# Side-chain requirements of a nanobody interface with a bacterial toxin

The target is a bacterial toxin, or possibly one domain of it: MIVWDEKKNIKLKLERNISFETVSDIILNKQYLDILDNPSRADQNLFVIEVNKYIYAVPFIIDKESNIVLKTIFPSRKLNKKYGGKND

The starting binder is a nanobody (VHH): QVQLQESGGGLVQAGGSLRLSCAASGSISSIDWIGWYRQAPGKEREQVAGIFSNGGTSYADSVKGRFTISRDNDTVYLQMNSLKPEDTAVYYCAALQFSSTGSGYVENYWGQGTQVTVSS

In silico complex, binder last:
């Protein structure tokens, strides 16, 4: 399954107008742009996604029950430079 | 359906090496992640390493630098070097398949496990 902390999700909706539900739909439809290593957390990876013409990083883990656990959603200037400019 | 078969387990001296294999069969074209878990008696199962279809990898801190995961088509390998007695466990292969039919769910599959025993 894809799971998350609902308190974090509520905060993301209020502060960034983005949700884990939207991210989950993108992942399940294989619409993510890339999966990257997390250099500071070897046990985590990042989904690279586009939402409303912006590029976001989504840190996640795969837990001991093989669930995908989404941690947060943040915009990234570095990733936007690498993956951005694909919206005409 | 995906079927997973582990191989390569066995008995090895501390400091030695083993290579585990996980062969995937069935509806394998849409497997998004394959990884290894291990469970020692009386302990919780833990993730060891995993590899995504795009080649991205992840490792538990306890094995980083000693274990290497790799993929060759529908077979995933775990090269285990510098083995320690605490690496003794049953090792399980697992696979995740995202929304392969457009149904909006994640399927997970598990192998039967292979024993790795590291003697001091």
């Amino acid at each position: 399954m894809i799971v998350w902390d609902e308190k974090k999700n509520i905060k993301l909706k209020l502060e960034r107008n983005i949700s884990f539900e939207t991210v989950s739909d993108i992942i399940l439809n294989k619409q993510y742009l890339d999966i990257l290593d997390n250099p500071s957390r070897a046990d985590q990876n990042l989904f690279v996604i586009e939402v409303n013409k912006y590029i976001y990083a989504v840190p996640f883990i795969i837990d001991k029950e093989s669930n995908i656990v989404l941690k947060t959603i943040f915009p990234s200037r570095k990733l936007n430079k690498k993956y951005g400019g694909k919206n005409d | 359906q995906v079927q997973l078969q582990e191989s390569g387990g066995g008995l090895v001296q501390a400091g030695g090496s083993l290579r585990l294999s996980c062969a995937a069969s069935g509806s394998i074209s849409s497997i998004d992640w394959i990884g290894w878990y291990r469970q020692a008696p009386g302990k919780e199962r833990e993730q060891v390493a995993g590899i995504f279809s795009n080649g991205g990898t992840s490792y538990a801190d306890s094995v980083k630098g000693r274990f290497t995961i790799s993929r060759d088509n529908d077979t995933v390998y775990l090269q285990m070097n510098s083995l320690k007695p605490e690496d003794t466990a049953v090792y399980y292969c697992a696979a995740l398949q995202f929304s392969s039919t457009g149904s909006g769910y994640v399927e997970n599959y598990w192998g039967q496990g292979t024993q790795v025993t590291v003697s001091s």

Residues are numbered sequentially along each chain, not by an antibody scheme. The site combines a hydrophobic surface (Ile27, Tyr32, Ile35, Phe60, Ile62, Ile68) with the toxin's N-terminus and several polar residues. At the outset, the binder's CDR2 lies along target Asp34 to Asp37, while CDR3 reaches from target Ile62 to Met1. Binder Asp32 and Glu44 form salt bridges with target Lys30 and Lys64, respectively.

All structures, and all judgments of whether binding rises, falls or holds, are computed rather than measured. Each variant is built on and compared with the baseline, the best design up to that point. Substitutions always refer to the binder.

## The CDR3 loop

G104N replaces a glycine that only grazes target Leu28. In terms of predicted binding, it is neither a gain nor a loss, and the baseline stands. The asparagine forms a hydrogen bond to target Ser24, which may merely repay the cost of taking a polar group out of water.

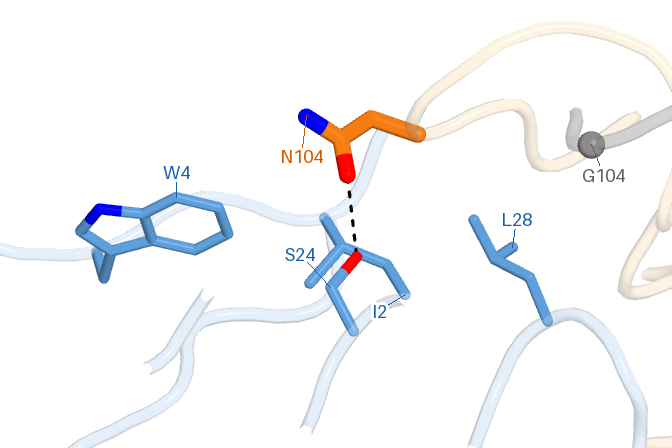
G104N near target Ile2, Trp4, Ser24 and Leu28, with the old side chain in gray, the new one in orange and target residues in blue. Each close-up shows one of several predicted models, with close polar atoms joined by dashes; only those that persist from model to model count as bonds in the text.

S100P alters a serine with no stable target contact. It appears to have no effect on modelled binding and is not retained. The proline just brushes target Leu28, probably burying too little surface to matter.

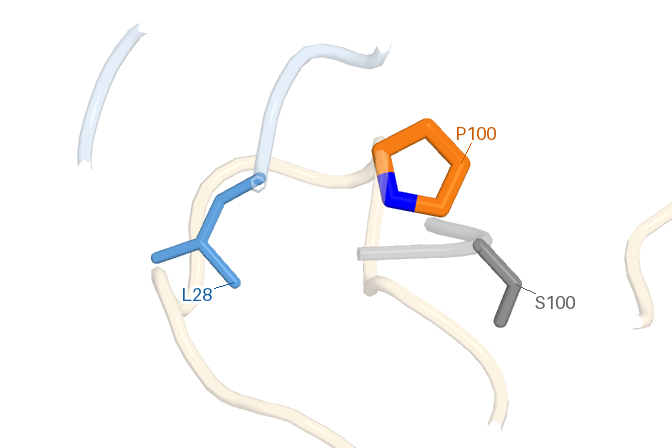
S100P beside target Leu28.

Q97R+S99T+S100P+G104N combines both substitutions with changes at Gln97, which has no steady partner, and Ser99, which skims target Leu28. This variant is predicted to bind far more strongly and becomes the baseline. Asn104 now packs against target Ile2 and hydrogen-bonds to its backbone, while Pro100 rests on target Asn29. Binder Phe98 and Tyr105 gain packing on target Lys30 and Met1, respectively. Arg97 and Thr99 add no contacts, so the substitutions may cooperate in shaping the loop, although none can be credited individually.

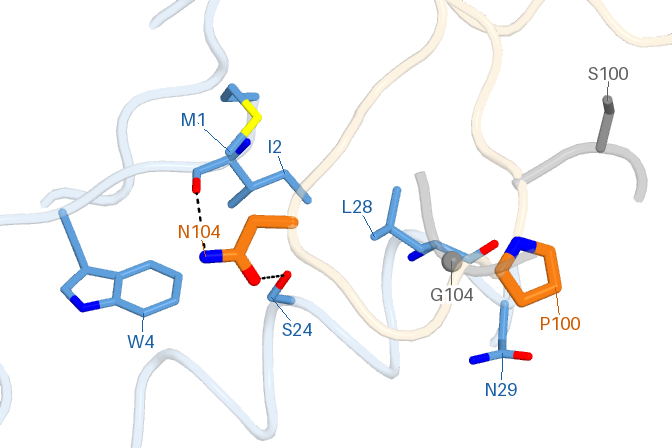
G104N and S100P with target Met1, Ile2, Leu28 and Asn29, the old binder superposed on the new pose.

## CDR2 and the toxin's N-terminus

G56A adds a methyl group to a CDR2 glycine lying loosely against target Asp37 and Asn45. By prediction, it may render the binder more potent, and it is carried into the baseline. Ala56 packs against target Ile35 and Leu36, and binder Tyr59 gains a main-chain hydrogen bond with target Asp43. The methyl probably fills a small nonpolar gap and steadies the loop.

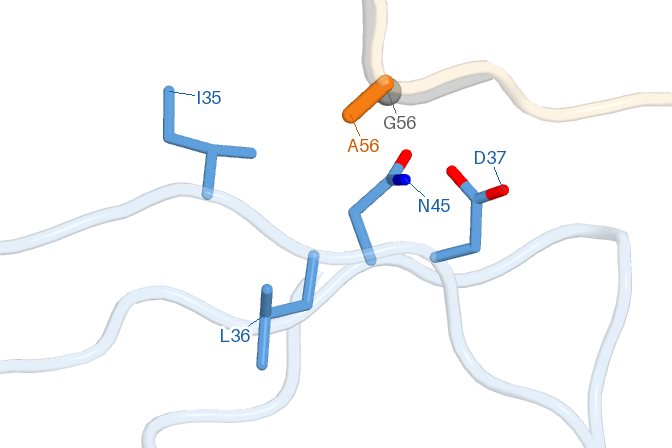
G56A among target Ile35, Leu36, Asp37 and Asn45.

N104V exchanges the asparagine that holds target Ile2. Our model suggests that it severely hinders recognition, so Asn104 stays. Valine makes no lasting contact, and binder Leu96, Pro100 and Tyr105 each lose a packing partner. Valine lacks the amide and restricts the backbone differently, so this arrangement of the loop plausibly depends on asparagine, even though G104N alone offered nothing.

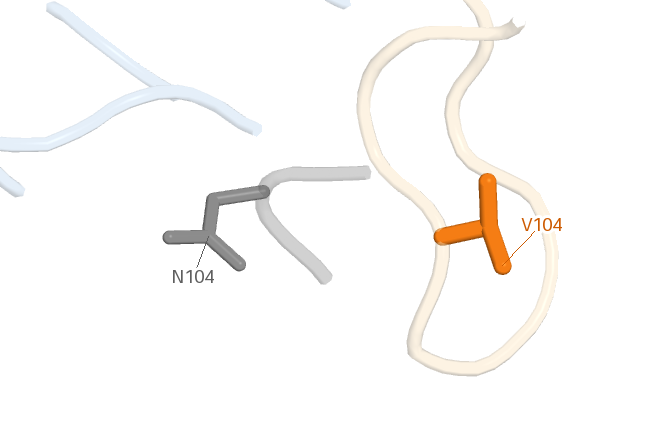
N104V, with the old binder superposed on the new pose and no target residue near enough to be drawn.

S58T+T99R+Y105S+V106I changes Ser58, which rests on target Asp43, Thr99, which grazes target Leu28, and Tyr105 and Val106, which cover the toxin's N-terminus. For predicted binding, it is a step backward and is discarded. Ile106 additionally reaches target Ile68, and Arg99 bonds to target Leu28 through the main chain. However, Ser105 scarcely meets target Met1 and CDR2 loses backbone hydrogen bonds, which may outweigh those gains.

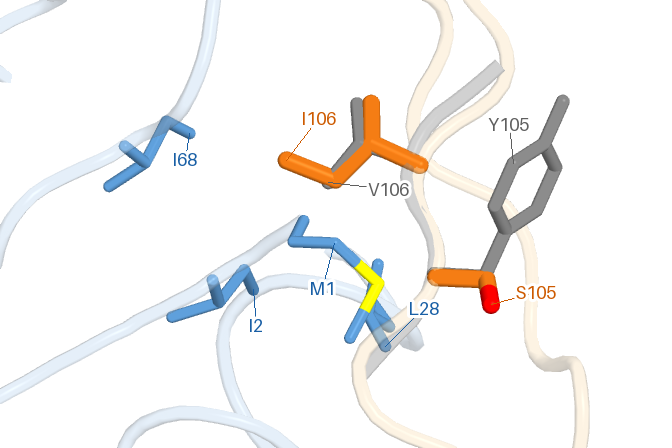
V106I and Y105S with target Met1, Ile2, Leu28 and Ile68.

## The hydrophobic center and its margins

A56I+L96Y+T99K+S103G alters Ala56, on target Ile35 and Leu36, and Leu96, on target Ile62 and Ile68, along with two residues that skim target Leu28. It appears to impair modelled binding greatly and is rejected. Tyr96 gains a hydrogen bond to target Ser66 but leaves Ile68. Ile56 shifts to target Asp37, and binder Thr57 loses its backbone hydrogen bonds. Either enlarged side chain could be disturbing the fit.

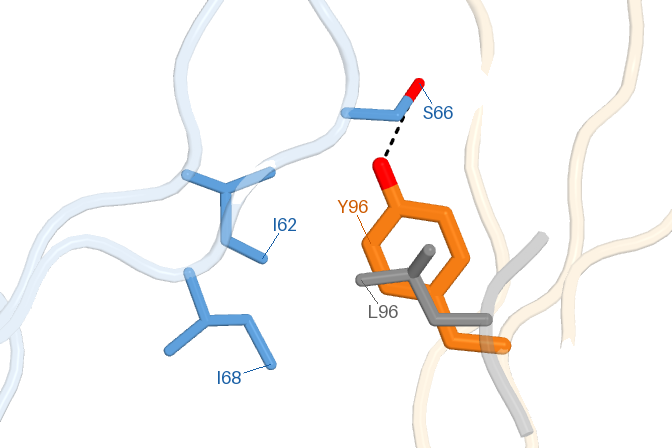
L96Y with target Ile62, Ser66 and Ile68.

W33F+F52S+A56Y+F98T changes Ala56 and three aromatic residues. Trp33 touches target Ile62; Phe52 covers target Ile35, Asn45, Phe60 and Ile62; and Phe98 lies among target Ile27, Leu28, Lys30, Tyr32, Phe47 and Ile68. The variant is expected to bind far less strongly than the baseline, which is kept. Ser52 retains only target Ile35, while Thr98 trades most of the ring's packing for hydrogen bonds to target Ile27 and Lys30. Small polar groups probably leave this hydrophobic surface poorly covered.

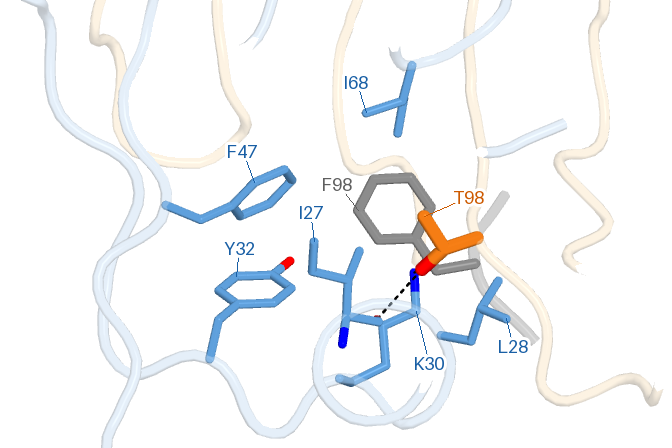
F98T among target Ile27, Leu28, Lys30, Tyr32, Phe47 and Ile68.

S103P replaces a serine in marginal contact with target Leu28. It may leave the binder equally potent, according to the prediction, and is not adopted. The proline merely brushes target Met1, and binder Phe98 loses target Leu28, suggesting that both the position and that contact are peripheral.

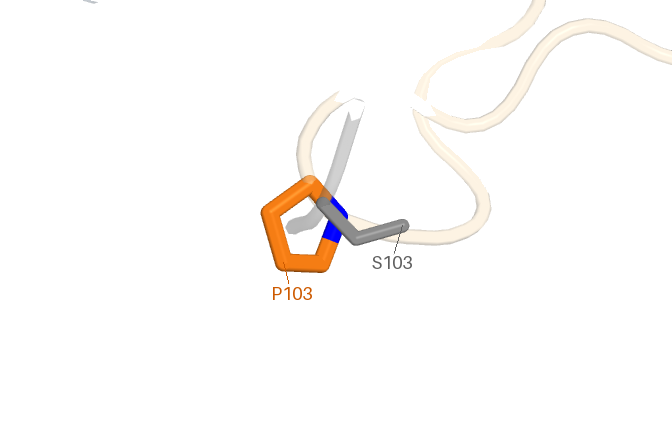
S103P, with no target residue near enough to be drawn.

S30F+A56I+Y59D+V106Y changes Ser30, which grazes target Lys30, and Tyr59, whose backbone pairs with target Ala42 and Asp43, as well as Ala56 and Val106. Our model suggests that it hinders recognition, and the baseline holds. Tyr106 extends beyond the valine's partners to target Leu28, Ser66 and Ile68, but CDR2 loosens from position 56 through 59. Asp59 loses its contacts, perhaps repelled by target Asp43.

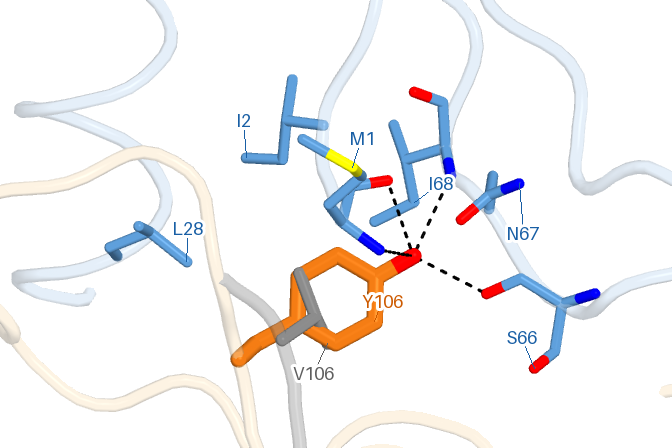
V106Y with target Met1, Ile2, Leu28, Ser66 and Ile68.

F52L+S58G+Y59L+L96Q alters two residues bearing on target Ile62 (Phe52, Leu96) and two bearing on target Asp43 (Ser58, Tyr59). In terms of predicted binding, it is a large step backward and is dropped. No reliable binding geometry emerges, so the new contacts cannot be read. Weakening the cover of target Ile62 from both sides is one possible cause.

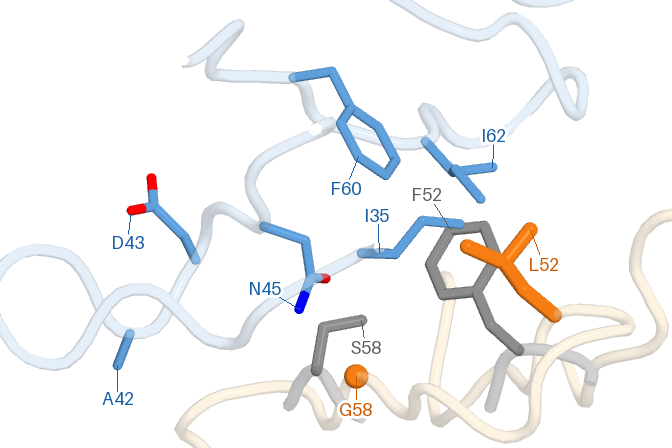
F52L and S58G near target Ile35, Asp43, Asn45, Phe60 and Ile62.

F52L alone replaces the ring that spans target Ile35 to Ile62. It appears to impair computed binding, so Phe52 remains. Leucine keeps target Ile35, Asn45 and Phe60 but misses Ile62, and binder Ala56 and Tyr59 each lose a contact. Hydrophobicity seems insufficient here without the ring's reach.

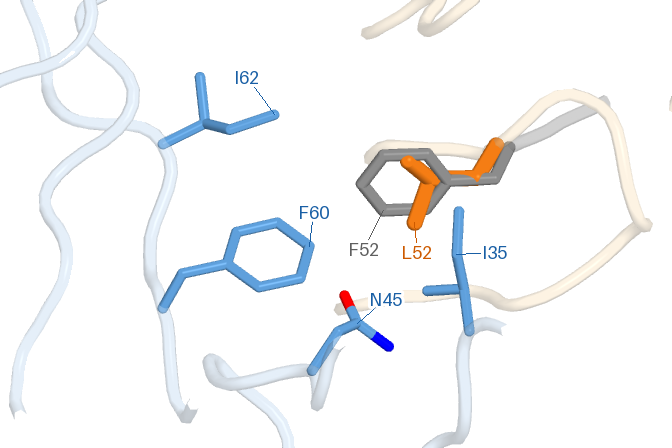
F52L with target Ile35, Asn45, Phe60 and Ile62.

F98R puts a charged side chain in place of the ring nestled among target Ile27, Tyr32, Phe47 and Ile68. The variant is predicted to bind far less strongly and is rejected. The complex cannot be modelled with confidence. Burying a positive charge in a largely nonpolar hollow beside target Lys30 is probably costly.

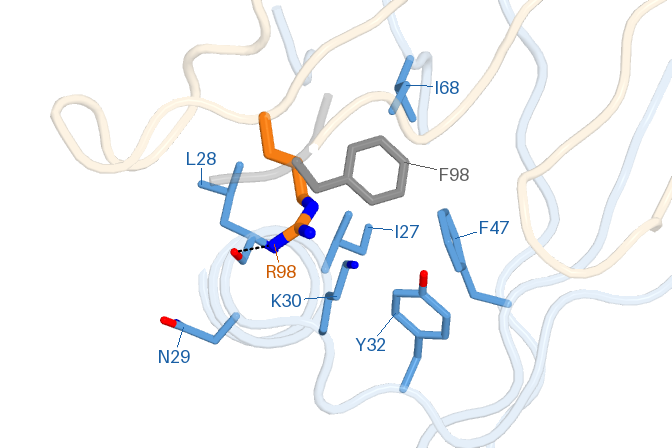
F98R near target Ile27, Lys30, Tyr32, Phe47 and Ile68.

## The CDR2 edge and surrounding positions

W33Y+T57Q+S58R+V106Y changes Trp33, on target Ile62; Thr57, backbone-bonded to target Asp37 and Asn45; Ser58, on target Asp43; and Val106, on target Met1 and Ile2. The prediction is that it may render the binder less potent, and it is set aside. Tyr106 again spreads widely, and Arg58 reaches target Ile61 and Ile62. Yet Gln57 and Phe52 both lose target Asn45, and Ala56 loses target Leu36, so the added bulk may unseat CDR2.

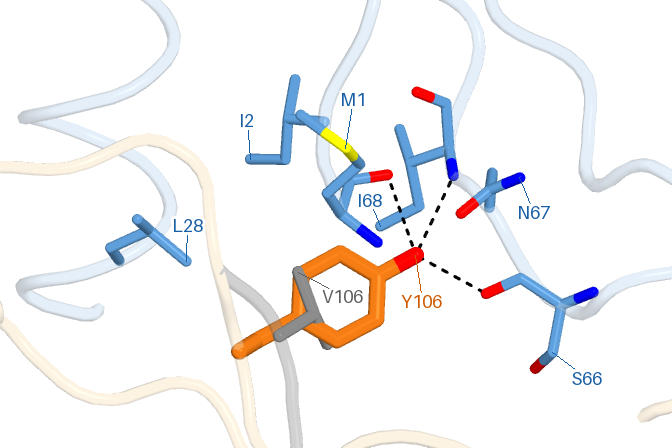
V106Y among target Met1, Ile2, Leu28, Ser66 and Ile68.

S30N+S58R+Y105F+N108D alters residues that meet target Lys30, Asp43, Met1 and Ser66, respectively. Our model suggests that it hinders recognition, leaving the baseline in place. All four keep their partners, and Arg58 forms no salt bridge despite the nearby aspartates. The loss may be indirect, since binder Ala56 leaves target Ile35 and Leu36, and Thr57 releases target Asp37.

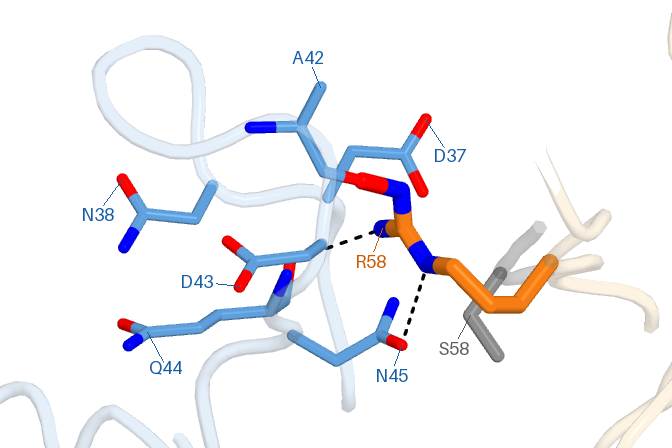
S58R near target Asp37, Ala42, Asp43 and Asn45.

Y59W enlarges a residue that holds target Ala42 and Asp43 through its backbone. For predicted binding, it is neither a gain nor a loss, and Tyr59 is kept. Only the bond to target Ala42 persists. A main-chain interaction plausibly depends little on which aromatic ring is attached.

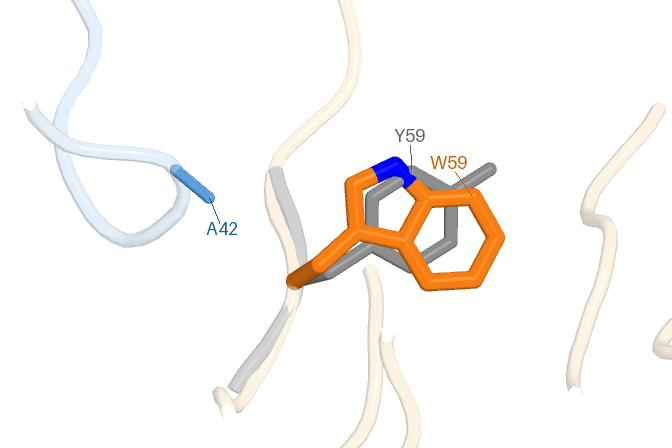
Y59W beside target Ala42.

A56S+P100S+S103P+N104G changes Ala56 and Ser103 while reverting Pro100 and Asn104, which touch target Asn29 and Ile2. It appears to impair modelled binding severely and is discarded. Ser56 keeps its packing and adds hydrogen bonds to target Leu36, Asp37 and Asn45. Gly104, however, loses the target altogether, and binder Leu96, Phe98 and Asn108 shed contacts. As with N104V, a disordered CDR3 grip is a likely explanation, though it is not isolated here.

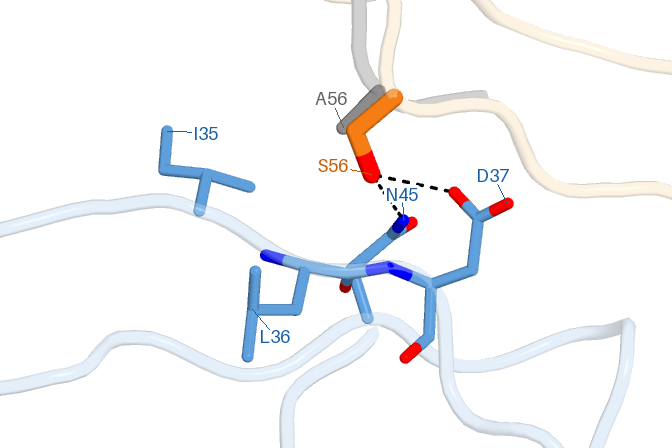
A56S with target Ile35, Leu36, Asp37 and Asn45.

S30P+F52I+Y59F+Y105H alters Ser30, near target Lys30; Phe52, on the hydrophobic surface; Tyr59, paired with target Ala42 and Asp43; and Tyr105, on target Met1. The variant is expected to bind far less strongly and is not retained. Phe59 preserves the backbone pairing, but Ile52 touches only target Ile35, His105 makes glancing contacts and binder Phe98 loses target Leu28 and Lys30. Reduced packing at both aromatic anchors probably contributes.

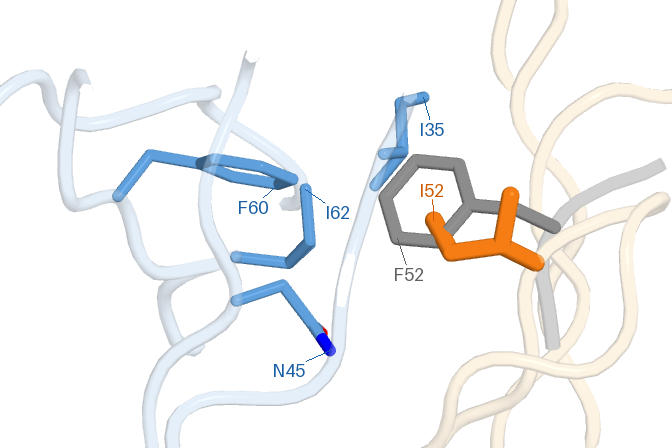
F52I with target Ile35, Asn45, Phe60 and Ile62.

A56L+T57H+S58T+Y59T rewrites the CDR2 stretch that follows target Ile35 to Asp37 and Ala42 to Asn45. By prediction, it may leave the binder equally potent, so the baseline is unchanged. Leu56 keeps target Ile35 and Leu36, whereas His57 and Thr59 lose their backbone bonds. New packing of binder Trp110 on target Glu65 and Ser66 may compensate. Those bonds therefore seem dispensable in some settings, and position 56 can accept more than a methyl.

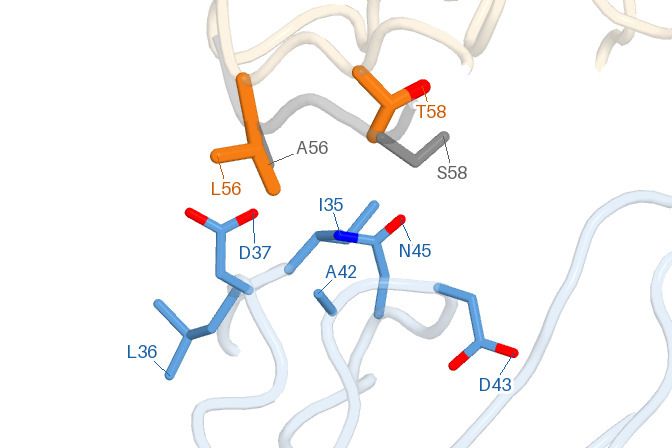
A56L and S58T near target Ile35, Leu36, Asp37, Ala42, Asp43 and Asn45.

## What the toxin asks of a binder

The best design carries G56A+Q97R+S99T+S100P+G104N and is predicted to bind far better than the starting nanobody, with a confidently modelled interface.

Its sequence is: QVQLQESGGGLVQAGGSLRLSCAASGSISSIDWIGWYRQAPGKEREQVAGIFSNGATSYADSVKGRFTISRDNDTVYLQMNSLKPEDTAVYYCAALRFTPTGSNYVENYWGQGTQVTVSS

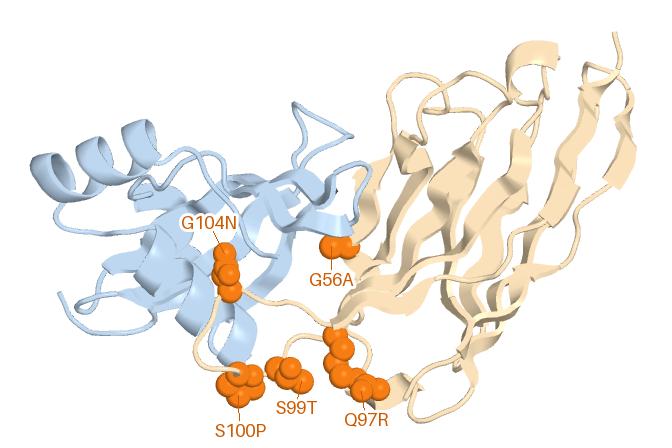
The final complex, with the target in pale blue, the binder in pale orange and side chains that differ from the start as orange spheres.

The predictions favor two aromatic anchors: binder Phe52 across target Ile35, Phe60 and Ile62, and binder Phe98 among target Ile27, Tyr32, Phe47 and Ile68. They favor Asn104 against the backbone of target Ile2, but only alongside the accompanying CDR3 substitutions. At position 56 they favor a nonpolar side chain on target Ile35 and Leu36, with alanine best supported. Binder Trp33, Leu96, Tyr105 and Val106 supply further packing, and the two salt bridges persist, although none of these is tested alone.

Position 103 tolerates proline, and position 59 tolerates tryptophan. The predictions argue against shrinking the ring at 52, placing a positive charge at 98 or removing the amide at 104. Extra peripheral contacts, such as those of Tyr106, bring no net predicted benefit in variants that also loosen CDR2.